Refining a minibinder against a DUF6318 domain protein

The starting design was an 86-residue, four-helix minibinder set against a DUF6318 domain-containing protein from Actinomycetaceae. All structures and binding outcomes here were computed, and none was measured in an experiment.

Target: MSEDSVAGAIAAGQYLFTLLDYATITGDIAPLSPLAGEQCDWCQHQIAKREETDFRPRQATVFSFSDARGRWNDPIAAYTVQFSVSHPPNPVMNRKGAEKTDRAEEFFVTMRIFRSGSNWIVDAVGMNDDILDGGV

Starting binder: MKNLTLKEFMMLLLDYEVNGKKASEEERKEIKELLKKYGQSIQHDKEKFKKIIKEVREYAKEKGISDDDVDFVVRAFLIYSNSYRF

The predicted pose of the binder on its target:
Amino acid sequence: MSEDSVAGAIAAGQYLFTLLDYATITGDIAPLSPLAGEQCDWCQHQIAKREETDFRPRQATVFSFSDARGRWNDPIAAYTVQFSVSHPPNPVMNRKGAEKTDRAEEFFVTMRIFRSGSNWIVDAVGMNDDILDGGV
Amino acid sequence: MKNLTLKEFMMLLLDYEVNGKKASEEERKEIKELLKKYGQSIQHDKEKFKKIIKEVREYAKEKGISDDDVDFVVRAFLIYSNSYRF
């Protein structure tokens, strides 16, 4: 993850989900802030959601990653990283404190990630890109 | 470069990807502005973008670019948050 390489960018992208879990369990978003770029609307939404006064910390999601792939895109001076993210069924609590079980899900994630000094910055996150599903 | 249509812009990105072209600092600045410009408009007209992707795939075939490489570049262009899962 410390290396400016495709492998480092993939690791940084997956690490964002690990830090998201940490924030979910603890309510502590501070570790996310250096990695989550200010232009990353998805990232900032996740942070804001966990800063809400009625947010309730919950059990970790336990993400699994597969099919990771990355590429340097010289015209934008950033890596494009993609992988599948999955999680098993897990218990959650709604805002009213009622317990329920979230179903198992799998998502296809694409991220734009660049190196700034010694830090990785996630600049964008997109999920379940439906534009390509129609054969285009 | 700043007068490129969306289709021409997509073809330019593919050329950089396939030919290993290095972008100058000015080209990167212009490309980032075009990403912002067209990224915002695509959210409002996905059907138009799907038609443009078909034309880009035809161009890619002429250049010997794999469908997988085209898909990767298209996804890099389409990175928008429209899902707030988690």

The binder's fourth helix lay across the target's strands, with its Phe72 on the target's Arg69, Gly70, Arg71, Thr80 and Gln82. Its first two helices met the target loop from Asp74 to Ile76, its third touched the target's Ile131, and its tail placed Phe86 among the target's Phe17, Trp42, Phe63 and Met127. Each round mutated the best binder so far, which I call the template.

In round 1, predicted binding under Leu35Gln was preserved. The leucine, in the second helix, had packed on the target's Ile76, whereas glutamine only grazed Ile76 and Arg112. That hydrophobic contact was apparently dispensable, and the starting design remained the template.

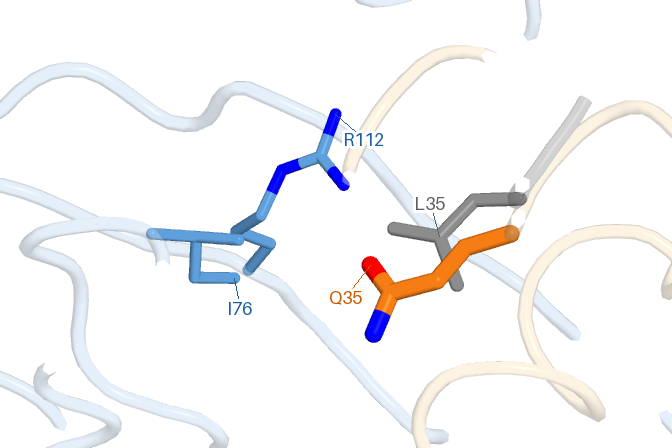
Leu35Gln near the target's Ile76 and Arg112, with the old binder overlaid on the new pose, the old side chain gray, the new one orange and target residues blue. Only one of the repeated predictions is pictured each time, with dashes for its possible hydrogen bonds; the text follows the consensus of the predictions, so the two can differ.

For Phe72Tyr in round 2, the computed verdict was neutral. Tyrosine kept the packing on the target's Arg71, Thr80 and Gln82, gave up Arg69 and Gly70, and hydrogen-bonded to the backbone of Arg71 and Thr80. The hydroxyl found partners without bringing a net benefit, so phenylalanine stayed.

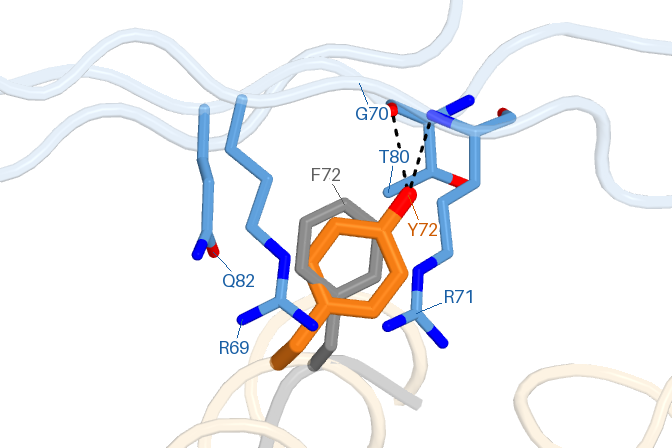
Phe72Tyr with the target's Arg69, Gly70, Arg71, Thr80 and Gln82.

Following Ile42Glu + Arg75Gln + Ile79Tyr in round 3, the binder was expected to bind less tightly. On the fourth helix, Ile79 had packed on the target's Thr110, Arg112, Ala124 and Val125, but tyrosine merely brushed Val125 and Gly126. The binder's Gln75 traded packing on the target's Phe108 for a hydrogen bond to Gln82, and position 42 lost an already marginal contact. The lost packing at 79 was a plausible cause, though not an isolated one, and the set was dropped.

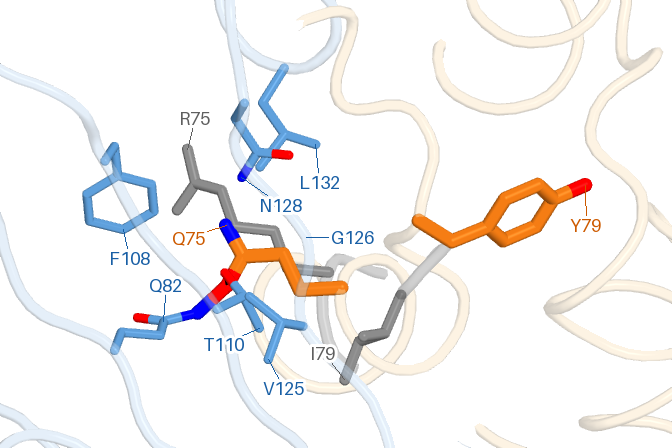
Arg75Gln and Ile79Tyr with target residues including Gln82, Phe108, Thr110 and Val125.

Against the template, round 4's Asp69Ser + Arg75Leu + Phe86Leu won on predicted affinity. The binder's Ser69 replaced a salt bridge to the target's Arg71 with a hydrogen bond, while its Asp68 and Asp71 gained salt bridges to Arg71 and Arg69, respectively. Leu75 packed on the target's Gln82, Thr110 and Val136, removing a positive charge from beside an arginine-rich surface. Leu86 lost the target's Leu20 and Phe107 but kept Phe17, Trp42, Phe63 and Met127. No single mutation could be credited, and all three entered the template.

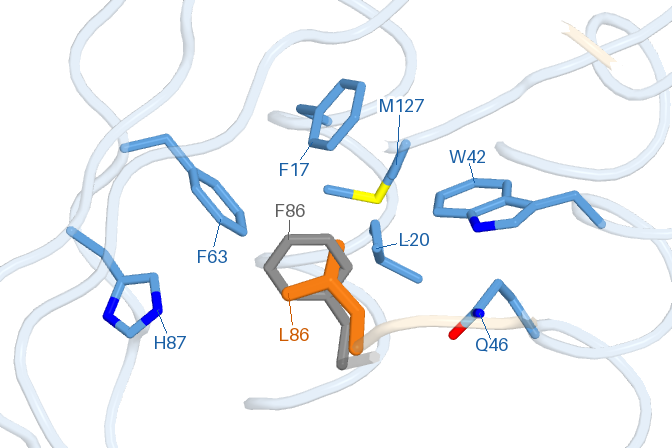
Phe86Leu with target residues including Phe17, Leu20, Trp42, Phe63 and Met127.

The Ile79His mutant of round 5 was predicted to bind much as the template did. Histidine kept the packing on the target's Thr110, Met111 and Arg112, lost Ala124 and Val125, and hydrogen-bonded to Thr80 and the Met111 backbone. The polar gains may have offset the lost hydrophobic contacts, and isoleucine was retained.

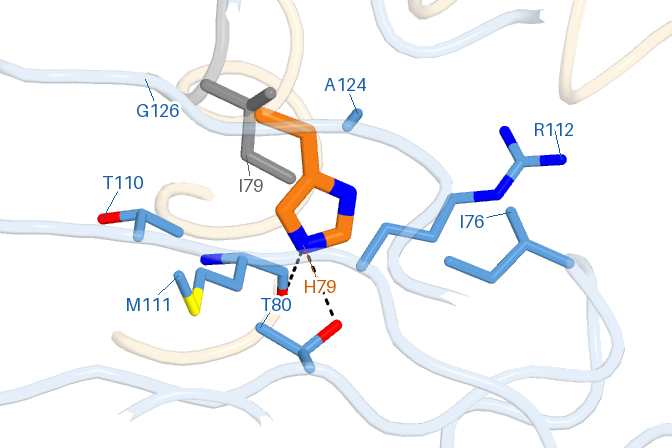
Ile79His with target residues including Thr80, Thr110, Met111 and Arg112.

Round 6 brought Lys22Ala + Ile31Leu + Phe72Tyr, and the modelled binding was worse. The binder's loop residue 22 lost its faint contact with the target's Asp74, and Leu31 in the second helix held the target's Pro75 but not Ile76. Tyr72 kept the phenylalanine's packing and added a hydrogen bond to the target's Gly70 backbone. Since tyrosine alone had been neutral on the earlier template, I would suspect the other two mutations. None was kept.

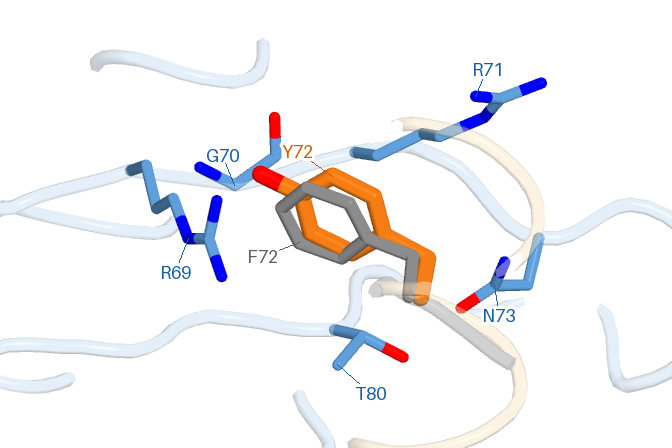
Phe72Tyr beside the target's Arg69, Gly70, Arg71, Asn73 and Thr80.

In round 7, predicted binding under Ile79Ala was improved. Alanine gave up packing on the target's Arg112, Ala124 and Val125 but kept Thr110 and Met111, and its backbone now hydrogen-bonded to the backbone of Val125 and Gly126. The binder's Gln43 also gained a hydrogen bond to the target's Asn128. Removing the branched side chain may have let the helix settle differently against the strand, although that need not mean only a small residue fits. Ala79 joined the template.

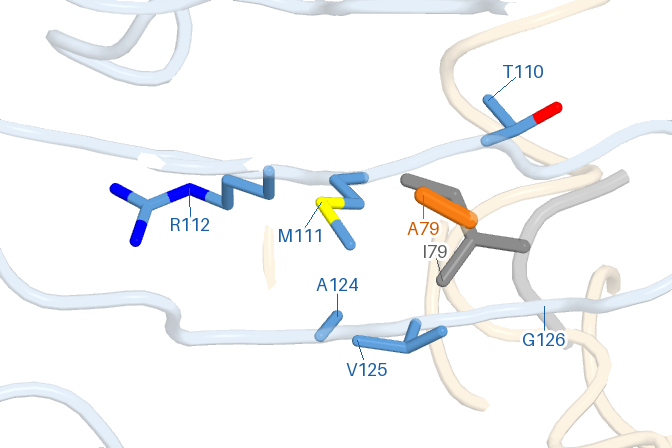
Ile79Ala with target residues including Thr110, Met111, Val125 and Gly126.

For Phe72Gln in round 8, the computed verdict was unfavorable. The ring had covered the target's Arg69, Gly70, Arg71 and Thr80, whereas glutamine packed only on Arg71. Nearby, the binder's Ser69 lost its hydrogen bond and its Asp71 lost its salt bridge. A flat ring suits the exposed backbone at a glycine and the long arginine side chains flanking it, and it probably steadied those polar pairs too. Phenylalanine stayed.

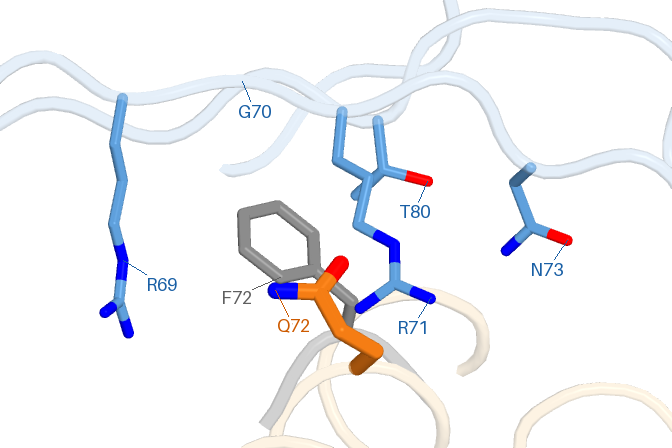
Phe72Gln with the target's Arg69, Gly70, Arg71, Asn73 and Thr80.

Following Ser69Thr + Phe72Gln in round 9, the binder was expected to bind less tightly than the template. Glutamine again reached only the target's Arg71, and threonine made no lasting contact where serine had hydrogen-bonded to that arginine. The glutamine alone had already cost that bond, so this said little about threonine beyond its failure to compensate. Both were discarded.

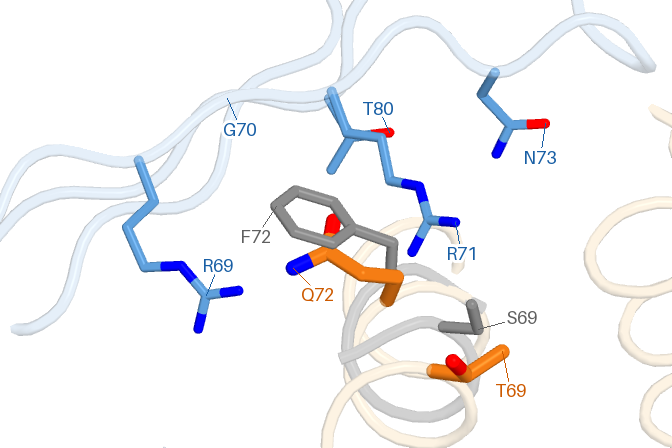
Ser69Thr and Phe72Gln near the target's Arg69, Gly70, Arg71 and Thr80.

Against the template, round 10's Arg28Lys + Phe72Lys lost heavily on predicted affinity. In the second helix, Arg28 had made a salt bridge and a backbone hydrogen bond with the target's Asp74 and packed on Pro75 and Ala77; lysine kept only Ala77. Lys72 surrendered most of the ring's packing and put a positive charge next to the target's Arg71, which was likely repulsive. The template was unchanged.

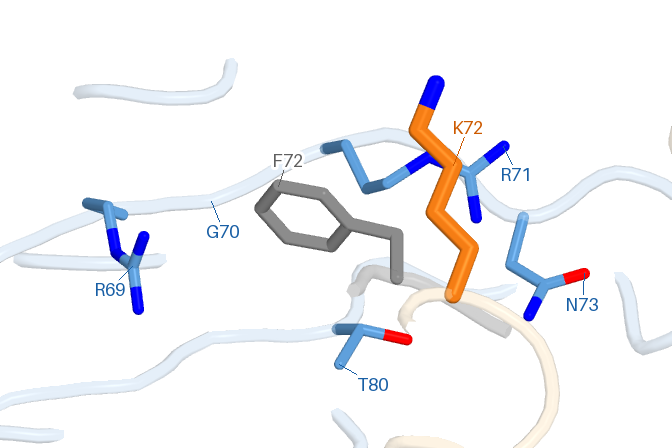
Phe72Lys with the target's Arg69, Gly70, Arg71, Asn73 and Thr80.

The Arg28Lys single mutant of round 11 was predicted to bind about as well as the template. Lysine again lost the bonds to the target's Asp74, this time packing only on Pro75. Those bonds evidently mattered less than their appearance suggested, which pointed to Lys72, alone or in combination, as the cause of the previous large loss. Arginine was retained.

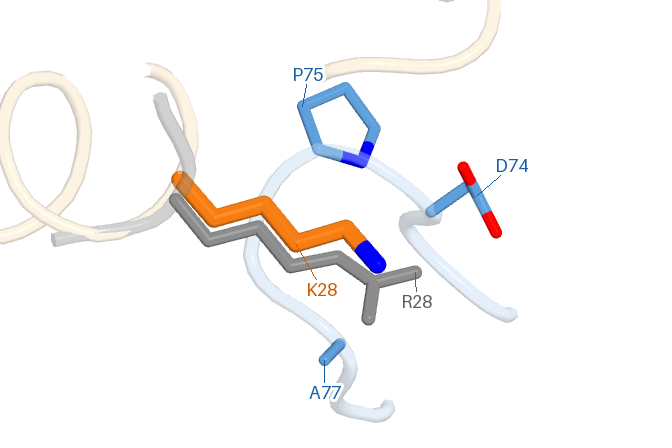
Arg28Lys with the target's Asp74, Pro75 and Ala77.

Round 12 brought Lys21Glu + Leu75Val + Ala76Gly, and the modelled binding was far worse. Valine at 75 kept the target's Gln82 and Thr110 but exchanged Leu132 for Thr80, while positions 21 and 76 hardly touched the target before or after. These contacts did not explain so large a drop. Adjacent valine and glycine, both poorer helix formers than the residues they replaced, may have destabilized the fourth helix, and Glu21 put an acid near the target's Asp74. All three were dropped.

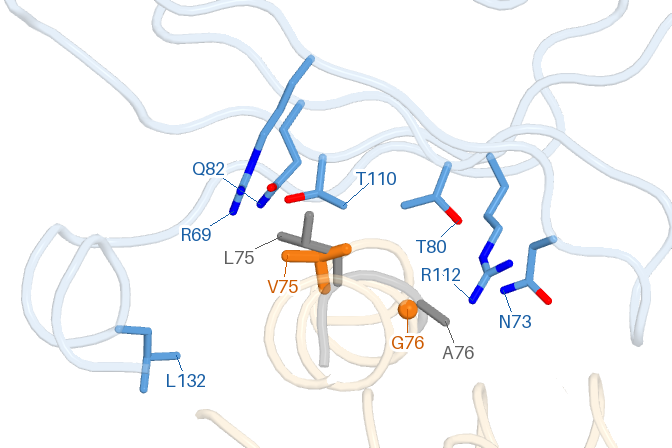
Leu75Val and Ala76Gly with target residues including Thr80, Gln82, Thr110 and Leu132.

In round 13, predicted binding under Asn82Asp was preserved. This tail asparagine had only skimmed the target's Asp41, Trp42, Val125 and Gly126. Aspartate put a like charge near Asp41 at no evident cost, perhaps because the position was so loosely engaged. It was not carried forward.

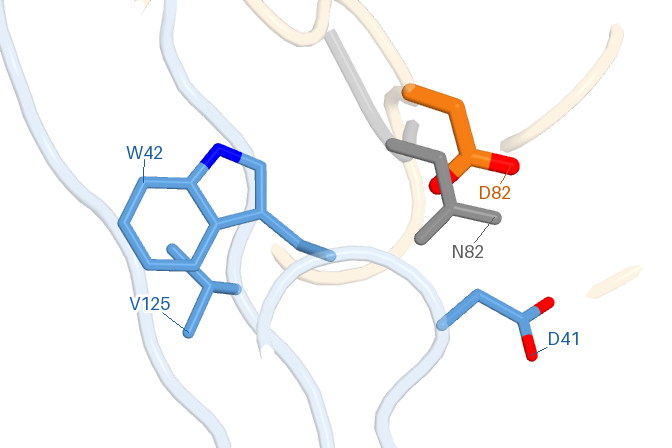
Asn82Asp with the target's Asp41, Trp42 and Val125.

For Lys22His + Ala79Phe in round 14, the computed verdict was neutral. His22 packed on and hydrogen-bonded to the target's Asp74, which lysine had scarcely reached. Phe79 lost alanine's backbone hydrogen bonds but extended its packing to the target's Ile76, Thr80, Arg112 and Ala124. A large ring could therefore be accommodated, at least alongside His22, possibly by trading one kind of contact for another. The template stood.

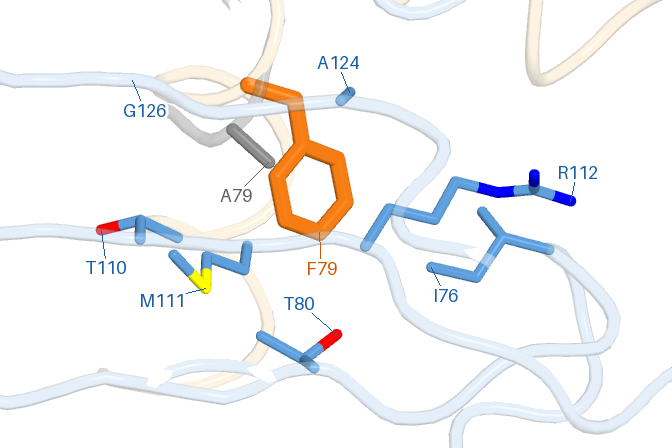
Ala79Phe with target residues including Ile76, Thr80, Thr110, Arg112 and Ala124.

Following Glu17Met + Lys22Ala + Phe72Leu in round 15, the binder was expected to bind less tightly. In the first helix, Met17 packed on the target's Pro75 in place of glutamate's salt bridge to Arg71, while position 22 remained marginal. Leu72, like glutamine before it, packed only on the target's Arg71. That suggested hydrophobicity alone could not replace the ring, though the lost salt bridge may have contributed. The set was rejected.

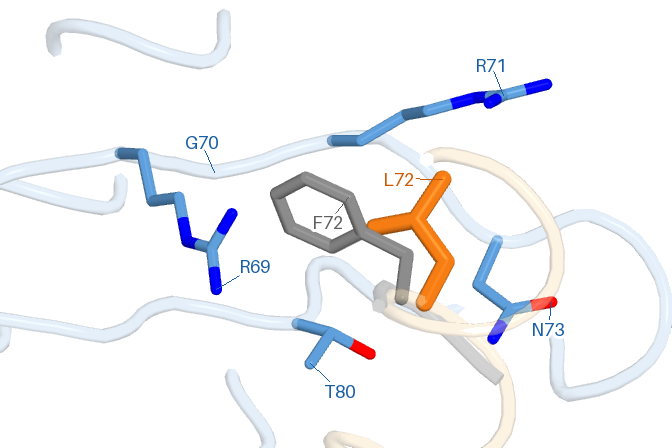
Phe72Leu with the target's Arg69, Gly70, Arg71, Asn73 and Thr80.

Against the template, round 16's Ala76Met + Leu78Phe won on predicted affinity. Methionine packed on the target's Asn73 and Ile76, where alanine had made only glancing contacts. Phe78 kept the leucine's contacts with the target's Thr110 and Ile131 and added Asn128 and Leu132, and the binder's Glu17 gained a hydrogen bond to Asn73. The larger side chains seemed to fill space on either flank of the fourth helix. Their contributions were not separated, and both entered the template.

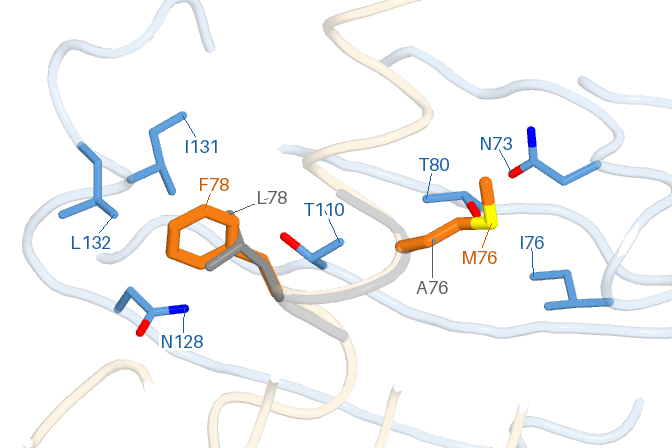
Ala76Met and Leu78Phe with target residues including Asn73, Ile76, Asn128, Ile131 and Leu132.

The Leu6Met + Ser69Asp mutant of round 17 was predicted to bind just as the template did. Position 6 stayed clear of the target, and aspartate restored the original salt bridge to the target's Arg71 in place of serine's hydrogen bond. Either residue seemed to serve, hinting that round 4's gain had come mainly from position 75 or 86. Neither mutation was kept.

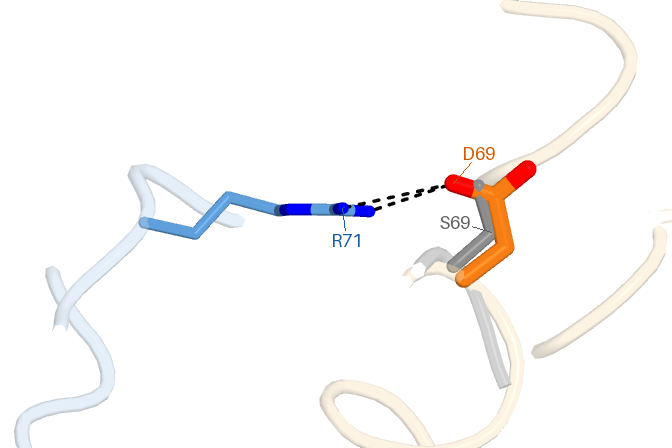
Ser69Asp with the target's Arg71.

Round 18 brought Asp71Asn + Phe72Gln + Asn82Thr, and the modelled binding was worse. The binder's Asn71 lost the aspartate's salt bridge to the target's Arg69 and its packing on Arg69 and Val136. Gln72 once more touched only the target's Arg71, and Thr82 added packing on Trp42. Losing the ring had been enough to hurt before, so the other effects remained uncertain, and the template stood.

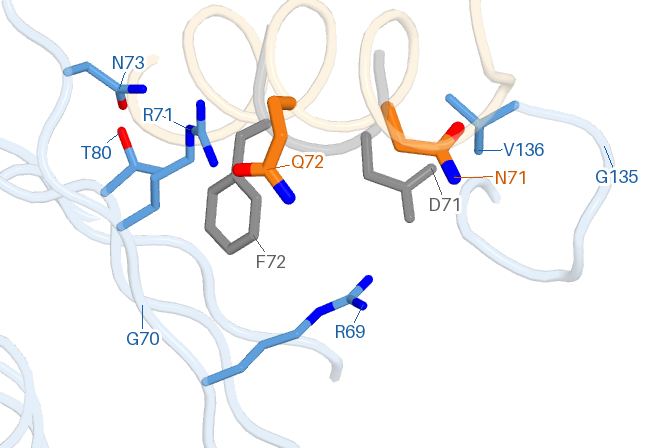
Asp71Asn and Phe72Gln with target residues including Arg69, Arg71, Thr80 and Val136.

The best design was thus the round 16 template, carrying Asp69Ser + Arg75Leu + Ala76Met + Leu78Phe + Ile79Ala + Phe86Leu. It was predicted to bind far better than the start, with a confidently modelled interface.

Final binder: MKNLTLKEFMMLLLDYEVNGKKASEEERKEIKELLKKYGQSIQHDKEKFKKIIKEVREYAKEKGISDDSVDFVVLMFFAYSNSYRL

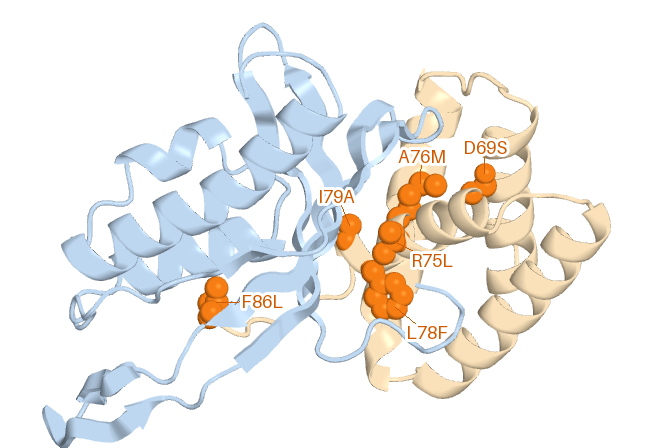
The final complex, with the target pale blue, the binder pale orange and the side chains that differ from the start as orange spheres.

For this target, the predictions favor an interface carried by the binder's fourth helix and tail. The clearest preference is an aromatic ring at binder position 72, lying over the target's Arg69, Gly70, Arg71 and Thr80, with acids at binder positions 68 and 71 and serine or aspartate at 69 to meet the arginines. Leucine at 75, methionine at 76 and phenylalanine at 78 suit the surface around the target's Thr110, Ile76 and Leu132, though each arrived with other mutations. At 79, alanine is favored over isoleucine and allows backbone pairing with the target's Val125 and Gly126, while phenylalanine also appears tolerable. A hydrophobic residue at 86 occupies the site formed by the target's Phe17, Trp42, Phe63 and Met127. Binder positions 28, 35 and 82 appear more forgiving. The predictions argue against a nonaromatic residue at 72, especially a positively charged one, and, less certainly, against poor helix formers in the middle of the fourth helix.